Biochemist: The target is a bacterial HIRAN domain-containing protein: MRLWPRRRQLVATDAHEQVVAGETVHQPAIMRACGGHVPTAARRTLVTVSVVREAHDRDAVAVVSVLGEVLGYLPRHDARAWRRHLPDRGITTTAAVRAVGPTGTVGVEVGLALR

The starting minibinder is: MLEELKERREEYKKYIEIIPSLNAESTIEIFENVGGPKVLIQAVKDAENESDLENLKYQLKAFLKLQIKELEKEIKEQ

Co-folded model of the target and the binder:
């Protein structure tokens, strides 16, 4: 039994376990966020990002670079479960960018957890 | 409370100005002072060449700029 009420919050973590969706249409923005480093399948590139609610889609949580460019979104089911725990100002965290196939297309995983 | 937020914003702006002159040790010190991500701090410690260090300095700059945006939002709400 719980001994006290808990207010769960999304927090930044070093474990890049949250998949980012929509990355295929944002590849140039992702590569710009990598700052000249080229991610490979064997070696990820670490990128500083902001995780924010999307203003024009109440169910969307965006992952945004320092340049203000969208890199992708949380998958819909994660966004619906988690958006109410996201601080209004957003969260600054890191993402890991890694090549996911032979064509150089990259995937993104963000360091985010519900605590 | 408002004055502390403004002081932190100005501190972060000053760190951004000196980023080009940082070496690995001073980059780590700034990351630690601002509570930066431990994974980036470790990446600076593991950096093997100047290109890796320069990318991590870019990521420090990105962290500080995003933190300034968060601070400016908080300041405006006061």
């Amino acid at each position: 039994m719980r001994l006290w009420p808990r207010r769960r919050q999304l927090v930044a973590t070093d474990a890049h376990e949250q998949v980012v969706a929509g990355e295929t249409v944002h590849q140039p923005a992702i590569m710009r966020a990598c700052g000249g480093h080229v991610p490979t399948a064997a070696r990820r590139t670490l990128v500083t990002v902001s995780v924010v609610r999307e203003a024009h889609d109440r169910d969307a949580v965006a992952v945004v670079s320092v340049l203000g460019e969208v890199l992708g979104y949380l998958p819909r089911h994660d966004a619906r479960a988690w958006r109410r725990h996201l601080p209004d100002r957003g969260i600054t965290t890191t993402a890991a960018v890694r090549a996911v196939g032979p064509t150089g297309t990259v995937g993104v995983e963000v360091g985010l957890a519900l605590r | 409370m408002l004055e502390e937020l403004k002081e932190r914003r100005e501190e972060y702006k000053k760190y951004i100005e000196i980023i080009p002159s940082l070496n690995a040790e001073s980059t780590i010190e700034i990351f630690e002072n601002v509570g930066g991500p431990k994974v980036l701090i470790q990446a600076v410690k593991d950096a093997e060449n100047e290109s890796d260090l320069e990318n991590l300095k870019y990521q420090l700059k990105a962290f500080l700029k995003l933190q300034i945006k968060e601070l400016e939002k908080e300041i405006k709400e006061q």

Structural biologist: Every structure and effect here is a computed prediction, not a measurement.

Biochemist: Binder D52 forms a salt bridge with target R43, while K65, L66 and Q67 meet the target around V66 and T92. Is combining D52I, K65R, L66M and Q67L harmful or helpful?

Structural biologist: Very harmful in the prediction, with no reliable binding pose. Losing two polar contacts may contribute.

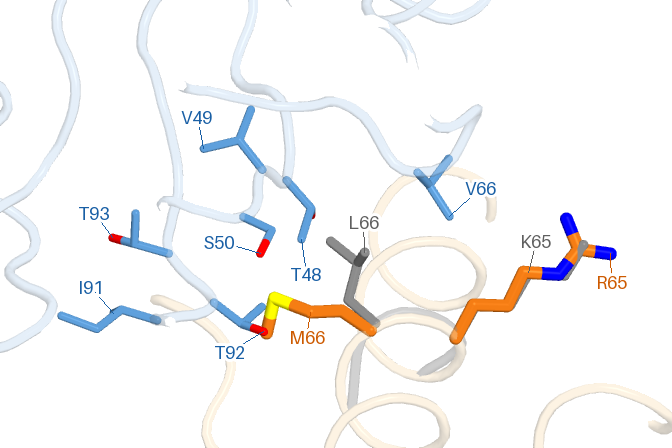
L66M and K65R on the baseline pose near target T48, V66 and T92, with old side chains gray, new ones orange and target residues blue. Dashes in these pictures mark polar contacts in a single prediction; the text follows the consensus of the predictions, so the two can differ.

Biochemist: Binder V39 and L40 rest on target L46 and T94, K65 touches target V66, and E70 pairs with target R89. Would V39P, L40F, K65R and E70R make a stronger or weaker candidate?

Structural biologist: Much weaker, as modelled, and its placement is uncertain. Proline could remove V39's backbone hydrogen bond to target D14, and R70 could repel target R89.

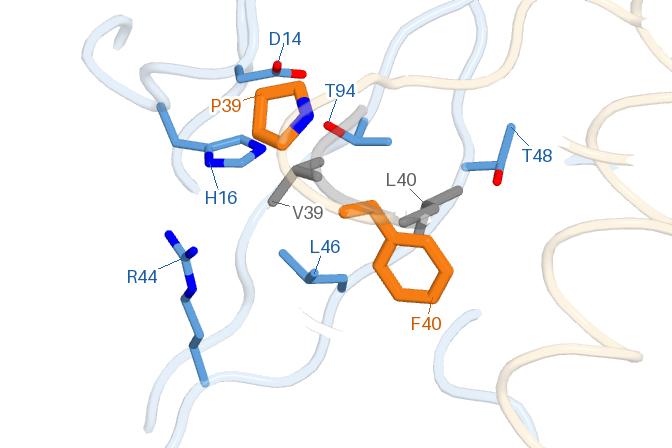
V39P and L40F on the baseline pose near target D14, L46 and T94.

Biochemist: Binder F63 lies against target T48 and T92, while K38, A43 and K69 graze target D14, L46 and V66, respectively. Is the K38R, A43G, F63V, K69R mutant predicted to bind better?

Structural biologist: No, predicted far worse, without a dependable pose. Valine may cover the threonines poorly, and glycine may loosen binder helix 3.

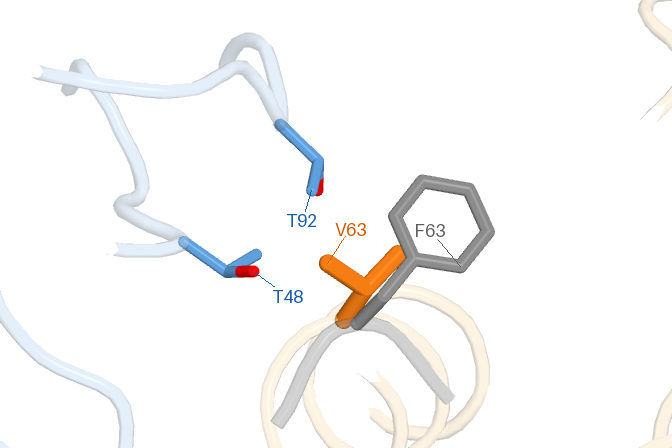
F63V on the baseline pose near target T48 and T92.

Biochemist: Binder E74, in helix 4, has no consistent target contact. Is E74M worth pursuing?

Structural biologist: No, predicted binding is far worse. Methionine finds no steady partner either, and binder N55 and E70 lose hydrogen bonds to the target's backbone. The local contacts don't explain why.

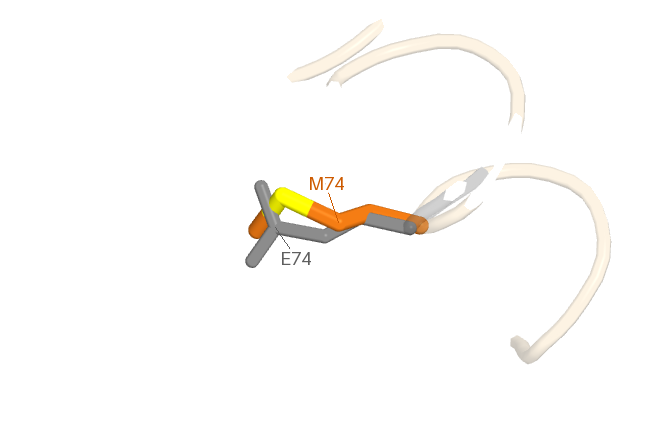
E74M with the baseline laid onto the mutant's pose and no target residue close enough to draw.

Biochemist: Binder P37 and L40 touch target T94, Q59 bonds to the backbone of target A33 and T48, and L66 covers target T48, V49, S50, V66 and T92. True or false: P37D, L40M, Q59Y and L66A together would cost binding.

Structural biologist: True, the predicted loss is large, and no clear pose emerges. Tyrosine probably cannot reproduce glutamine's bonds, while alanine would leave leucine's patch exposed.

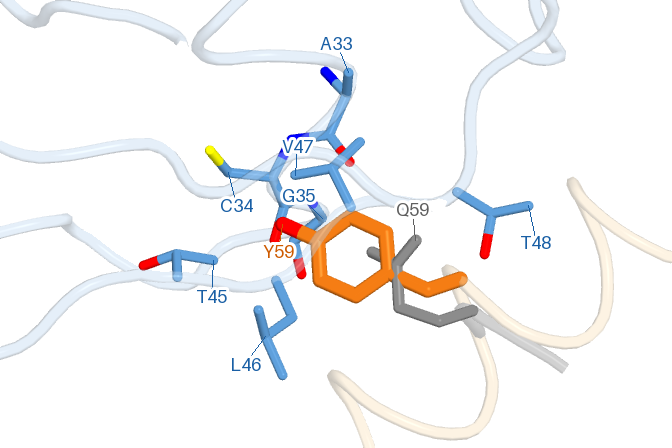
Q59Y on the baseline pose near target A33, V47 and T48.

Biochemist: Binder K65, in helix 4, leans on target V66. Should I expect K65V to boost binding?

Structural biologist: Yes, a boost is predicted, and this becomes the baseline. Valine keeps the contact, although binder E70 loses its salt bridge to target R89. A compact hydrophobic side chain probably suits the target's valine better than flexible, charged lysine.

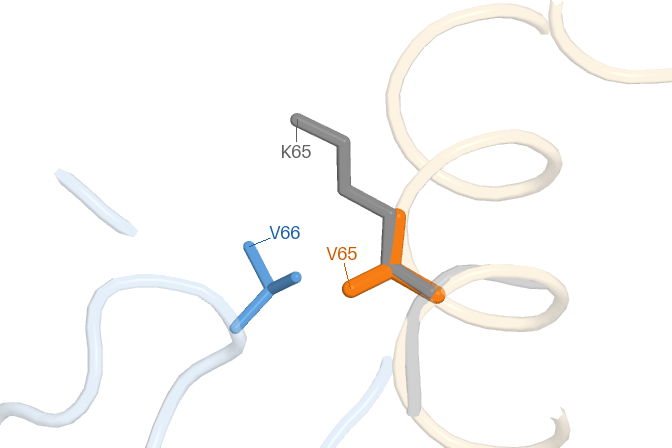
K65V beside target V66.

Biochemist: Binder N55 bonds to the backbone of target C34 and G35, L66 covers the target patch around V49, E70 meets target R89 and T92, and E74 brushes that arginine. Is combining N55H, L66F, E70S and E74M harmful or helpful?

Structural biologist: Helpful, by prediction, so all four join the baseline. H55 bonds to the backbone of target C34 and L46, and F66 extends to target S65. Target R89 gets a hydrogen bond from S70 and packing from M74, although E74M alone hurts the starting design. Broader coverage may outweigh the hydrogen bonds lost, but no single mutation can take the credit.

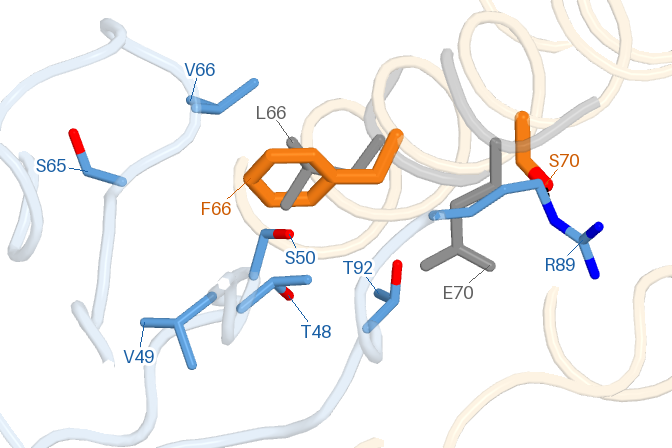
L66F and E70S near target S65, V66, R89 and T92.

Biochemist: Binder K38 skims target D14, Q59 bonds to target T48, and V65 and F66 press on target V66. Would K38D, Q59E, V65M and F66A make a stronger or weaker candidate?

Structural biologist: Far weaker, the prediction suggests, with no trustworthy pose. Alanine removes the broad ring, and glutamate's side chain cannot donate hydrogen bonds as glutamine's does; either could matter.

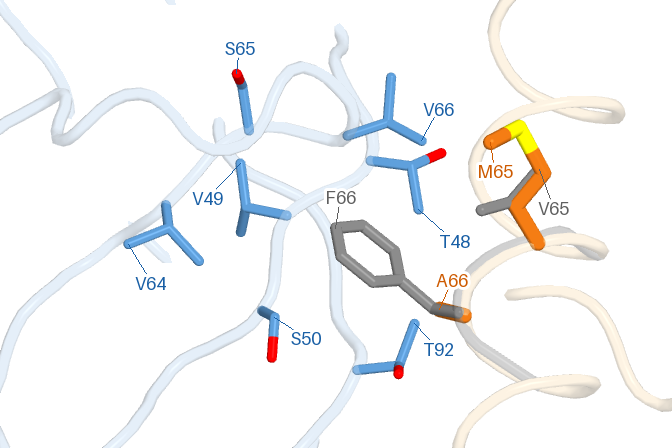
F66A and V65M on the baseline pose near target T48, S65 and V66.

Biochemist: Binder D52 hydrogen-bonds to target H37 and pairs with target R43. Is D52S predicted to be the better binder?

Structural biologist: No, predicted far worse. Serine only grazes the histidine and loses the salt bridge. Despite some new contacts elsewhere, binder V39 and Q59 lose backbone hydrogen bonds, suggesting that aspartate helps position the whole binder.

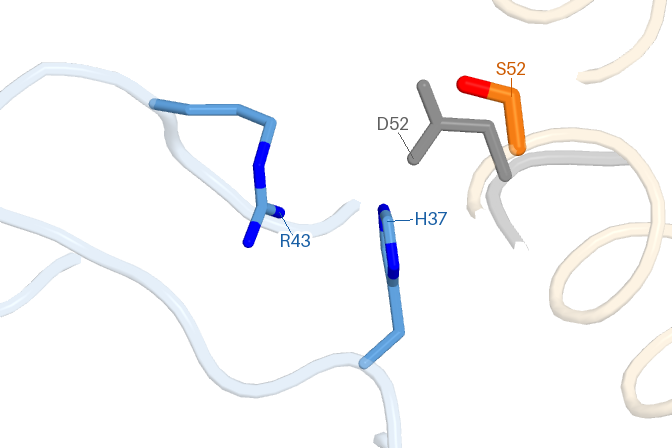
D52S beside target H37 and R43.

Biochemist: Binder loop residue E48 lightly touches target R43, Y58 grazes target A33, and F63 and F66 cover target T48 and T92. Is the E48R, Y58N, F63H, F66I mutant worth pursuing?

Structural biologist: No, it is expected to bind much worse. R48 sits against target R43, N58 and H63 lack steady contacts, and I66 scarcely reaches the target. Charge repulsion and lost aromatic packing are plausible causes.

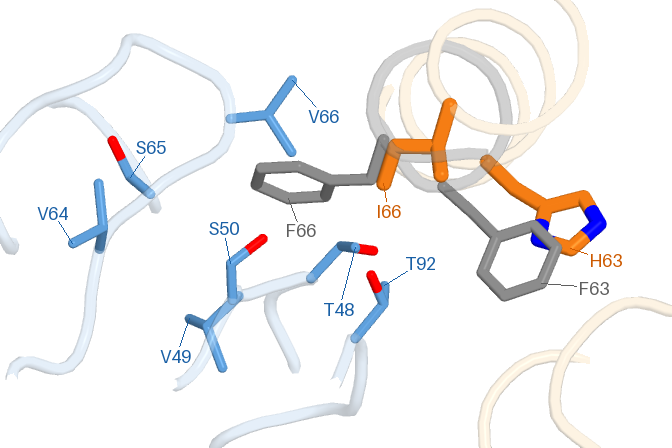
F66I and F63H near target T48, V66 and T92.

Biochemist: Binder L40, H55, Q59 and M74 contact target L46, C34, T48 and R89, respectively. True or false: L40G, H55N, Q59M and M74F together would cost binding.

Structural biologist: True, modelled binding falls sharply, and the pose is unresolved. Glycine gives up leucine's packing and methionine lacks glutamine's amide, so both are suspects.

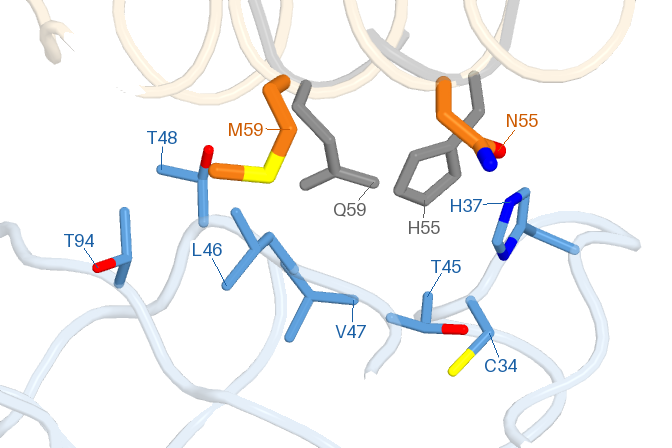
Q59M and H55N on the baseline pose near target C34, L46 and T48.

Biochemist: Binder D52 pairs with target R43, F63 and F66 share target T48 and T92, and M74 lies along target R89. Should I expect D52Q, F63T, F66L and M74D to boost binding?

Structural biologist: No, expect a steep decline. Q52 and T63 hydrogen-bond to target R43 and T48, and D74 forms a salt bridge with target R89, but L66 retains only target T92. The new polar contacts apparently cannot replace the rings and the original charge pair.

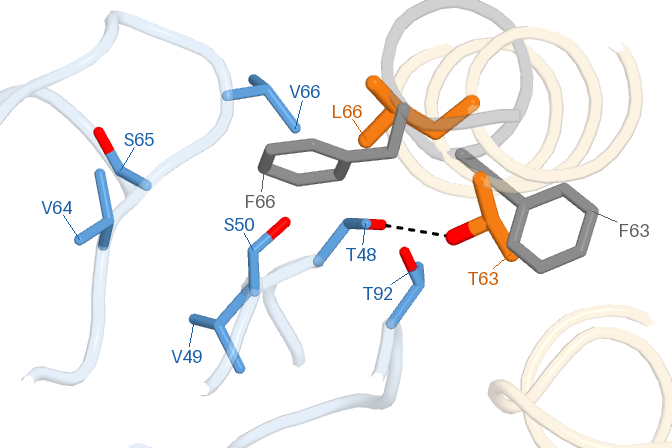
F66L and F63T near target T48, V66 and T92.

Biochemist: Binder S70 hydrogen-bonds to target R89. Is S70Q harmful or helpful?

Structural biologist: Neither; it is predicted to be roughly neutral, so the baseline stands. Glutamine rests against that arginine and bonds to its backbone, probably an even trade.

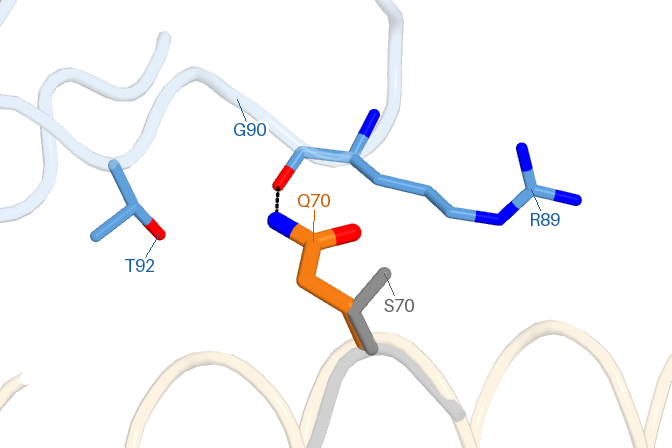
S70Q near target R89, G90 and T92.

Biochemist: Binder F63 spans target T48 and T92. Would F63Q be a stronger or weaker candidate?

Structural biologist: Weaker, as predicted. Glutamine touches and hydrogen-bonds to target T48 but loses T92. Covering both threonines seems worth more than the added bond.

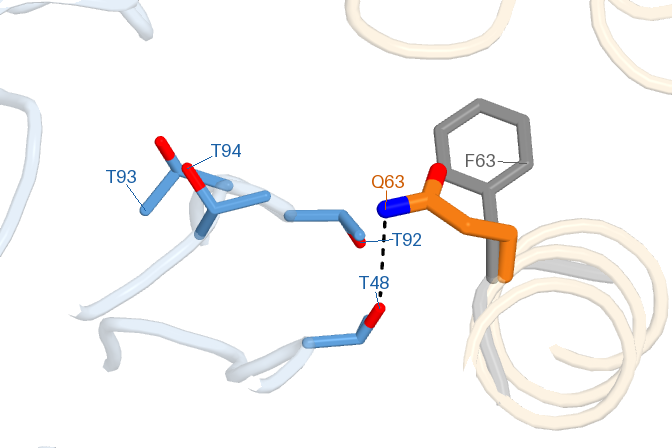
F63Q near target T48 and T92.

Biochemist: Binder K73 rests against target R89. Is K73E predicted to bind better?

Structural biologist: No, predicted comparable, so lysine stays. Glutamate keeps the contact, while binder E77 gains a salt bridge to that arginine and S70 loses its hydrogen bond. The charge at position 73 seems to matter little.

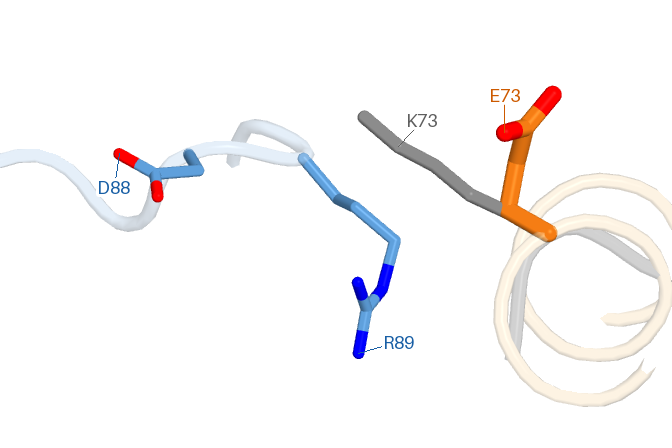
K73E beside target D88 and R89.

Biochemist: Binder D52 and H55 meet target H37, F66 covers the target patch around V49, and M74 touches target R89. Is the D52E, H55N, F66M, M74E mutant worth pursuing?

Structural biologist: No, computed binding is far worse. E52 and N55 still reach target H37, but the salt bridge to target R43 disappears. M66 keeps only target V66 and T92, and E74 hardly reaches target R89. Thinner contact along helix 4 probably adds up.

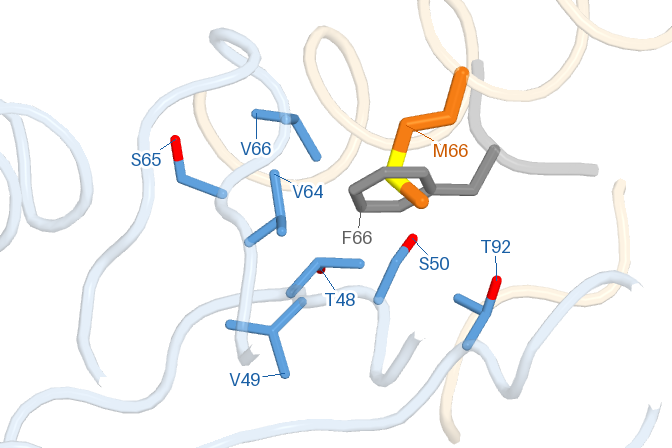
F66M near target T48, V66 and T92.

Biochemist: Which design is best overall?

Structural biologist: The predictions favor the one carrying N55H, K65V, L66F, E70S and E74M: MLEELKERREEYKKYIEIIPSLNAESTIEIFENVGGPKVLIQAVKDAENESDLEHLKYQLKAFLVFQIKSLEKMIKEQ

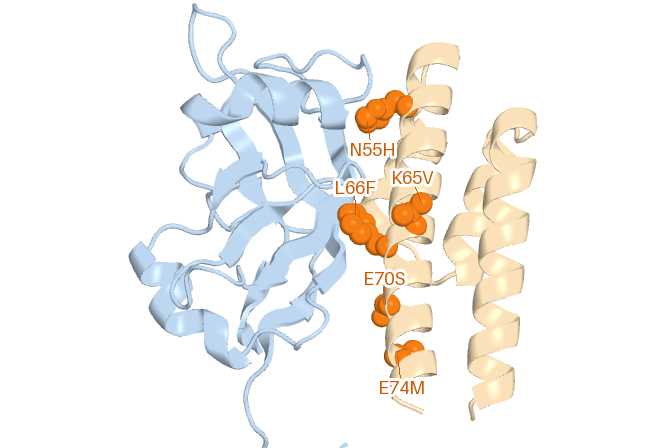
The final complex, with the target pale blue, the binder pale orange and side chains that differ from the start as orange spheres.

Biochemist: What does this target want from a binder?

Structural biologist: The predictions favor a helix combining polar anchors with hydrophobic packing. Single mutations support aspartate at binder position 52 for target H37 and R43, phenylalanine at 63 over target T48 and T92, and valine at 65 against target V66.

Contacts and combined mutations suggest, less directly, a broad aromatic ring at 66, hydrogen-bonding side chains at 55 and 59, and hydrophobic ones at 39 and 40 against target L46 and T94. Near target R89, position 70 accepts serine or glutamine and 73 either charge, while methionine at 74 appears acceptable only alongside other changes.

The predictions argue against shrinking the rings, breaking the salt bridge to target R43, or trading broad packing for an extra hydrogen bond.